User: The target is a UspA domain-containing protein from Oleidesulfovibrio.

Target sequence: MAFKKILLAVDGSSNSRFAMRHAVALARCSEGQVVLMHCFGEVPNLIGGAARTEIAAEMHKNAEEMIQVFREDLEREGVKFTVRIEHGKPSDTIVEVADDEKCDVIVMGSRGLNDFEGMLLGSVAHRVLSMSGVPVLVSR

Starting nanobody, numbered sequentially along the chain: EVQLVESGGGQVETGGSLRLSCQASGSTFKILFVAWFRQRPGKEREFVATILIKKRSPTYGSSVKGRFTISRDNAKSTVYLQMNSLKPEDTAVYYCYAQQYDDDSWGQGTQVTVSS

Structure prediction before any mutation:
């Protein structure tokens, strides 16, 4: 069975770059495509009004800048891909997007940007592994 | 990971001033914004002020606007809350909060008590 629609979840960490290389390899073998995804967090509910709007805009801008690096790399590799920038809880959102996009595999790093160095498996990866209805490739 | 250490709380008379500090450990370029919240006795936690780290763009809750100033010191990775014209209703535990891309951090809280 070839993996033909691959969700690549990234957060700018070095493990995300390893995950990208693995996603490229899978897409080449299957002649498939990549859904490149980044999820940024939510503004706390207690912050409202103009402050909330300004913070959300800055968060989105930073997300676009981060994902641009991966977009350029996928273009360079000649892999077919689309882009999803989402906000919310990363573990829930990764699984939801994989389902919405009919992805047959999720590829992600073992640790994210905010995980401590001694952690073997980050909290987002752990939750995705427990929640996913498709295979998950955890890159390190 | 970001760890936040708050300081500067204490007792002060009505009309007085205090400056709270929130020192962040870790990479400051990953922090998108810092906010102060407070929890008054018997009340839920409420928003006080926030600052976007890169733009240094401050925003305030209506109850503190004009009296409180949030600012940042790049050299020390520290965010300050200058509290002027303090009132008894400003008595609360003040919490520092920092947001990164997909994670957040809270400080331990520091007590501010404003006496009549």

Advisor: Every structure and binding outcome here is computed rather than measured.

User: If Y101S were made, would binding to the target suffer?

Advisor: No, binding is predicted to improve. In the binder's CDR3, Tyr101 rests against the target's His38, whereas serine hydrogen-bonds to it, which may suit this polar side chain better. The backbone hydrogen bond to target Gly41 survives, and this variant becomes the current lead.

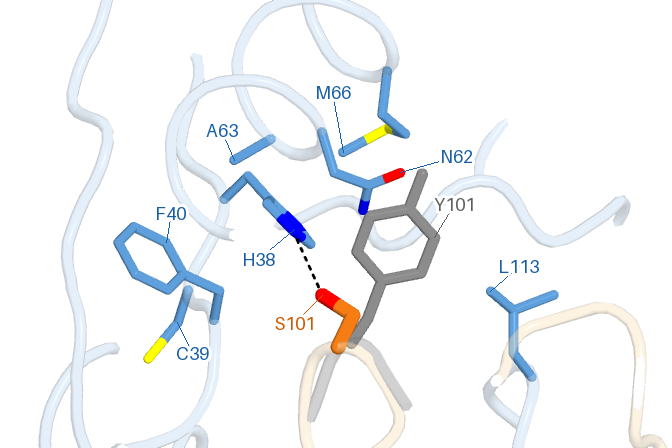
Y101S near target His38 and Phe40, with the old side chain gray, the new one orange and target residues blue. Dashes in these pictures mark polar contacts in a single prediction; the text follows the consensus of the predictions, so the two can differ.

User: Do S57G and S101T together confer improved recognition of the target?

Advisor: No, predicted recognition worsens greatly, and the lead stands. Glycine removes the CDR2 hydroxyl that bonds to target Glu54, while threonine adds a methyl group beside target His38. No reliable binding arrangement emerges, and either swap could be responsible.

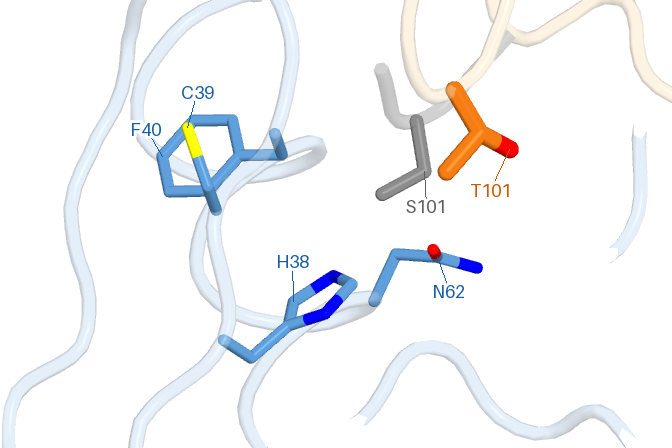
S101T beside target His38, Cys39 and Phe40.

User: Is the variant with L52K and S57G expected to keep, gain or lose binding?

Advisor: It is likely to lose a great deal, so both swaps are dropped. The binder's Leu52 lies against Glu54, Ile55 and Glu58 on a target helix. Lysine might seem suited to those glutamates, but the model cannot place this variant with any certainty. S57G is common to this step and the last, making it a suspect, though it never appears alone.

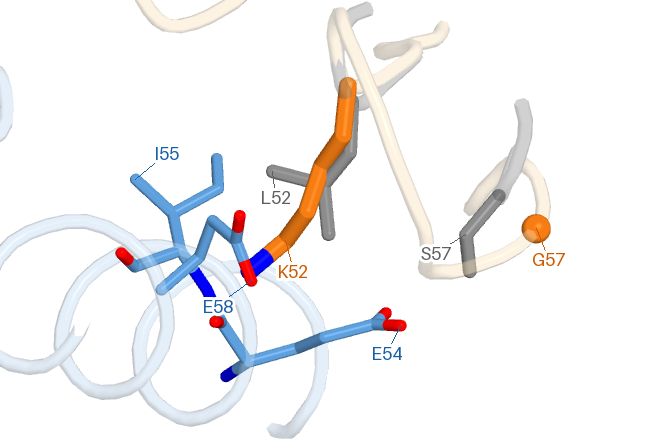
L52K and S57G laid onto the earlier design's pose, by target Glu54, Ile55 and Glu58.

User: What is the expected binding outcome of K55R with S101L?

Advisor: Probably diminished binding, so the lead is unchanged. The binder's Lys55 forms a salt bridge with target Glu58, but arginine finds no lasting partner. Leu101 reaches target Phe40, Asn62, Ala63 and Met66 while giving up the hydrogen bond to His38. The binder's Ser57 and Gln100 also lose their bonds to target Glu54 and Asn114. The added nonpolar contact apparently cannot repay these polar losses.

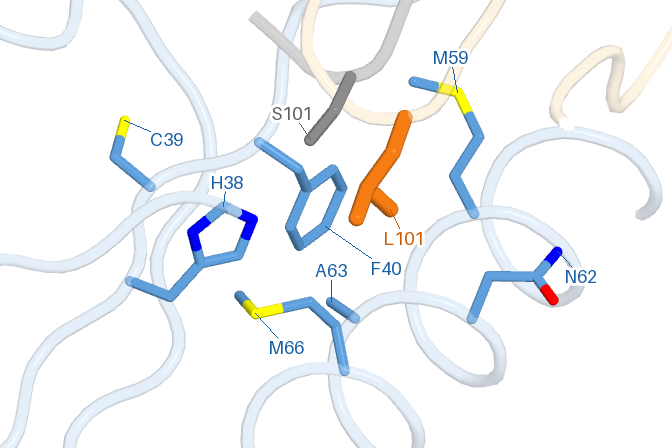
S101L among target His38, Phe40, Asn62, Ala63 and Met66.

User: Is the variant with L32I and K54R a stronger binder?

Advisor: Yes, it is predicted to be stronger, and it takes over as the current lead. In CDR1, Ile32 keeps leucine's contacts with target Met59 and Asn62 and adds Glu58. In CDR2, Lys54 pairs only with target Glu65, while arginine's broad charged tip bridges Glu58 as well. The binder's Lys55 also stops crowding the like-charged target Lys61, though the bond from binder Gln100 to target Asn114 goes. Either swap may contribute.

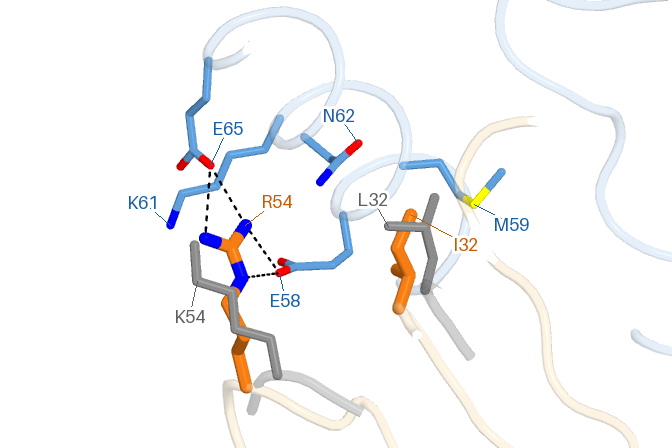
L32I and K54R facing target Glu58, Met59, Asn62 and Glu65.

User: What do R54F and D102E do to the strength of the complex?

Advisor: Nothing notable in the prediction, and neither is kept. The binder shifts, with Phe54 trading arginine's salt bridges for contact with target Met59 and Asn62, and Ile32 losing its contacts. The binder's Asp102 sits uncomfortably near target Asp11, whereas Glu102 hydrogen-bonds to target Ser91 and forms a salt bridge with Arg127. Gains and losses may cancel.

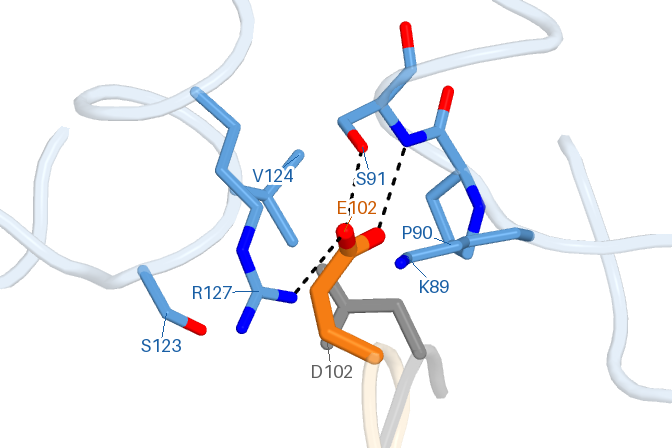
D102E near target Lys89, Ser91, Val124 and Arg127, with the old binder laid onto the new pose.

User: If F33L and T50S were made, would binding suffer?

Advisor: No, it is expected to hold steady, and the lead stays. The binder's Phe33 covers target Ile47 and Ile55, but leucine reaches only Ile55, which Ser50 merely grazes where threonine sat snugly. The binder moves and Ile32 loses its contacts, while its Phe29 picks up target Asn114, Asp115 and Phe116, perhaps compensating.

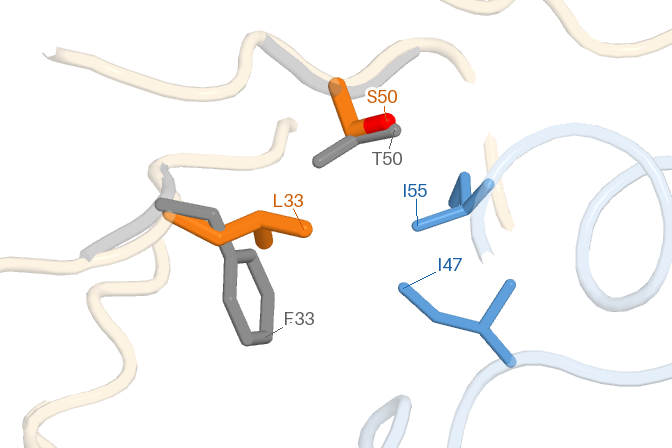
F33L and T50S near target Ile47 and Ile55, with the old binder laid onto the new pose.

User: Does F33L with T59V confer improved recognition?

Advisor: No, modelled recognition worsens, so the pair is set aside. The binder's Thr59 touches target Ala51 and hydrogen-bonds to Glu54. Valine touches both, plus Ile55, but has no hydroxyl to offer. The pose shifts, Leu33 leaves the target isoleucines for Pro44, and Ile32 again disengages. Since F33L is tolerated alongside T50S, the missing hydroxyl is a plausible but unproven cause.

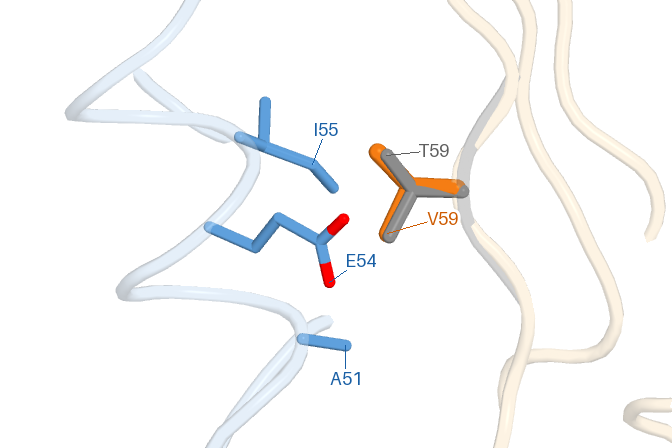
T59V against target Ala51, Glu54 and Ile55, with the old binder laid onto the new pose.

User: Should the variant with D102S and D103V keep, gain or lose binding?

Advisor: It is likely to gain, and it becomes the current lead. Ser102 removes a negative charge near target Asp11 and only brushes that residue and the stretch from Cys39 to Gly41. The binder's Asp103 has no consistent contact, while valine settles against target Leu113 and Asn114. Relieved repulsion, new contact or both could explain the gain.

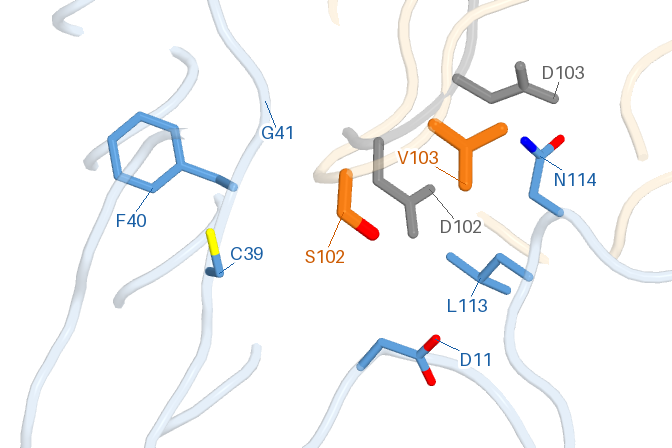
D102S and D103V near target Asp11, Phe40, Leu113 and Asn114.

User: What is the expected binding outcome of L52T?

Advisor: Probably diminished binding, so leucine stays. Of the target's Glu54, Ile55 and Glu58, the shorter threonine retains only Glu54, and a new contact between binder Ser102 and target Phe40 does not make up for it. This lone swap suggests that position 52 needs nonpolar reach across the helix.

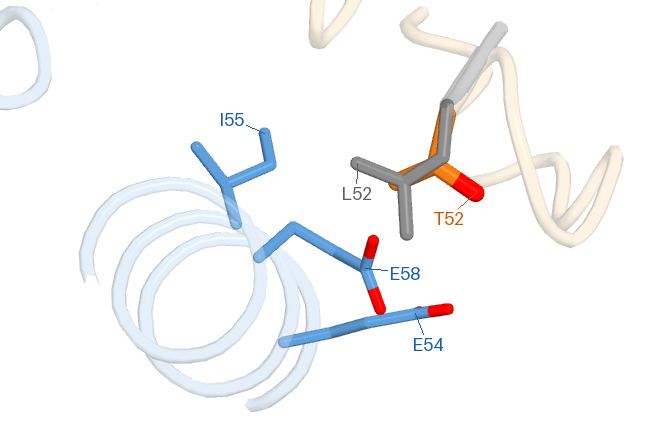
L52T beside target Glu54, Ile55 and Glu58.

User: Is the variant with F29Y and Y97W a stronger binder?

Advisor: No, it is predicted to be much weaker and is discarded. The binder's Phe29 leans on target Leu113, but tyrosine only skims Gly12, Ser13 and Ser14. Trp97 meets target Pro44 as tyrosine does. Binder Ile32 loses target Glu58, and binder Ser101 loses its bond to His38. The larger side chains may disturb the fit, though their effects cannot be separated.

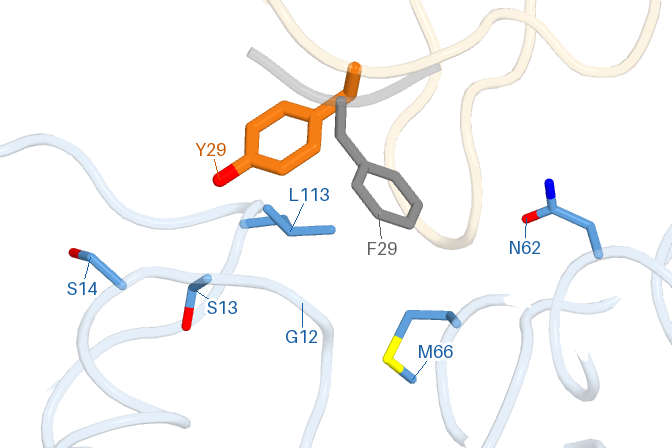
F29Y near target Gly12, Ser13, Ser14 and Leu113.

User: What do S57N and S101D do to the strength of the complex?

Advisor: Nothing notable is predicted, and the lead keeps both serines. Asn57 still hydrogen-bonds to target Glu54, and Asp101 preserves the bonds to target His38 and Gly41. Binder Ser102 gains target Phe40, while binder Leu52 loses Glu54. Both swapped positions seem to accept another small polar residue that makes the same bonds.

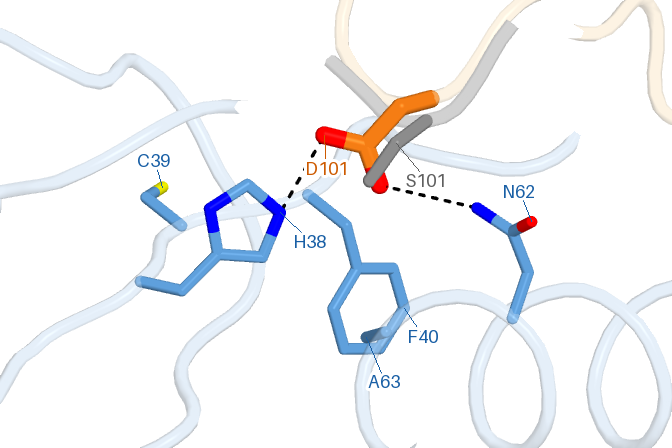
S101D beside target His38, Cys39 and Phe40.

User: If F33Y and S102T were made, would binding suffer?

Advisor: No, predicted binding improves, making this the current lead. Tyr33 covers target Ile47 and Ile55 just as phenylalanine does, and Thr102 only lightly meets target His38, Cys39 and Gly41. The binder's framework Phe47 gains target Ala51, while Leu52 loses target Glu54. These small differences do not clearly explain the gain.

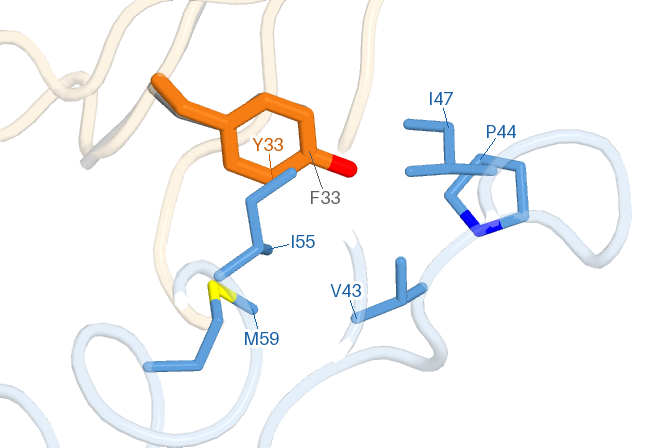
F33Y among target Pro44, Ile47, Ile55 and Met59.

User: Do Y33D and L52Y confer improved recognition?

Advisor: No, computed recognition falls sharply, with no dependable docked structure, and the lead stands. Aspartate replaces the ring covering target Ile47 and Ile55 with a charge, while tyrosine adds bulk where the binder's Leu52 meets target Ile55 and Glu58. Either could spoil this largely nonpolar patch.

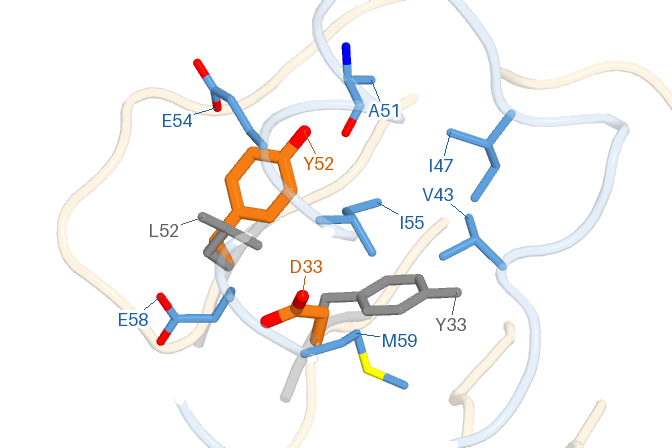
L52Y and Y33D laid onto the earlier design's pose, near target Ile47, Ile55 and Glu58.

User: Is the V103T variant expected to keep, gain or lose binding?

Advisor: It is likely to keep it, and valine remains in the lead. The similarly shaped threonine contacts target Asn114 too, so this position need not be strictly nonpolar. The salt bridge from binder Lys55 to target Glu58 disappears at no evident cost.

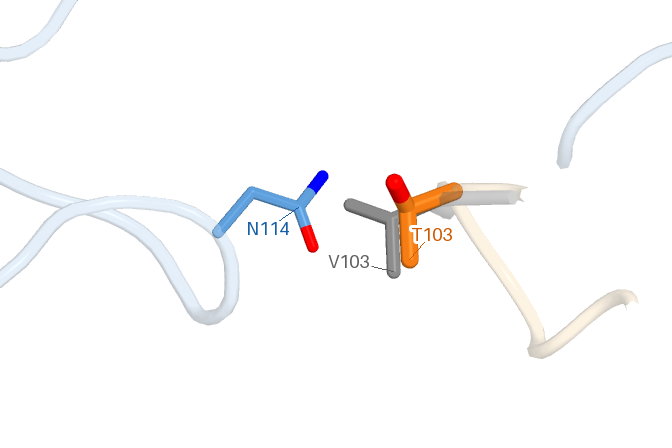
V103T next to target Asn114.

User: What is the expected binding outcome of R54F alone?

Advisor: Probably greatly diminished binding, so arginine stays. The binder's Arg54 bridges target Glu58 and Glu65, despite nearby Lys61, while phenylalanine makes no sustained contact. Those salt bridges appear important in this pose. The earlier tolerance of R54F comes with D102E and a shifted pose, which may mask the loss.

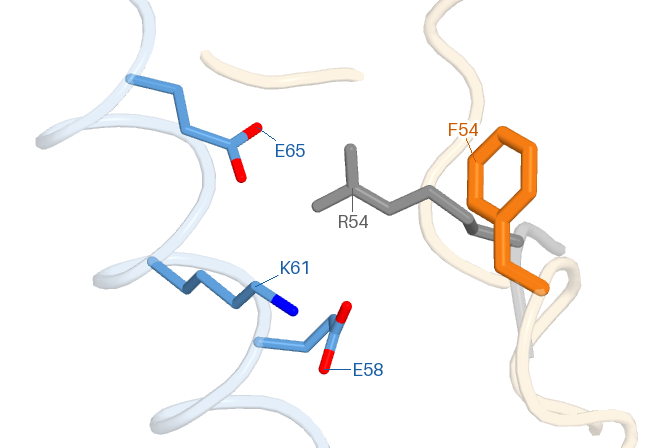
R54F near target Glu58, Lys61 and Glu65.

User: Which design is best overall?

Advisor: The current lead, which carries L32I, F33Y, K54R, Y101S, D102T and D103V. It is predicted to bind far better than the start, with a confidently modelled interface.

Final sequence: EVQLVESGGGQVETGGSLRLSCQASGSTFKIIYVAWFRQRPGKEREFVATILIRKRSPTYGSSVKGRFTISRDNAKSTVYLQMNSLKPEDTAVYYCYAQQSTVDSWGQGTQVTVSS

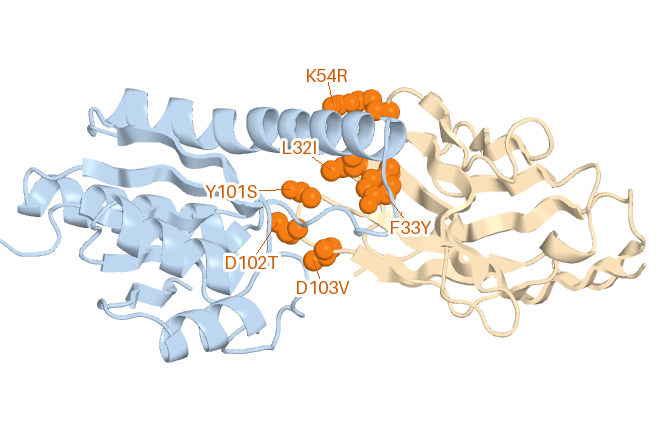
The whole final complex, with the target pale blue, the binder pale orange and side chains that differ from the start as orange spheres.

User: What does this target want from a binder?

Advisor: The predictions favor nonpolar cover for the target's Pro44, Leu46, Ile47, Ala51 and Ile55. The binder supplies it through an aromatic ring at 33, Leu52, Thr50, Tyr97 and the framework's Phe37, Arg45 and Phe47, with Ile32 alongside on target Met59.

Along the acidic helix, they favor arginine at binder position 54 for target Glu58 and Glu65, and a hydrogen-bonding side chain at 57 for Glu54. In CDR3, they favor a small polar residue at 101 that bonds to target His38 while its backbone holds Gly41, with Gln99 bonding to the backbone of target Glu42. Small uncharged residues suit 102 and 103, near target Asp11 and Asn114.

The clearest things to avoid, each predicted to cost binding on its own, are phenylalanine at 54 in this pose and a shorter, polar residue at 52. Glycine at 57, aspartate at 33, lysine or tyrosine at 52, leucine at 101, valine at 59 and larger rings at 29 and 97 also look risky, though the evidence comes only from paired swaps.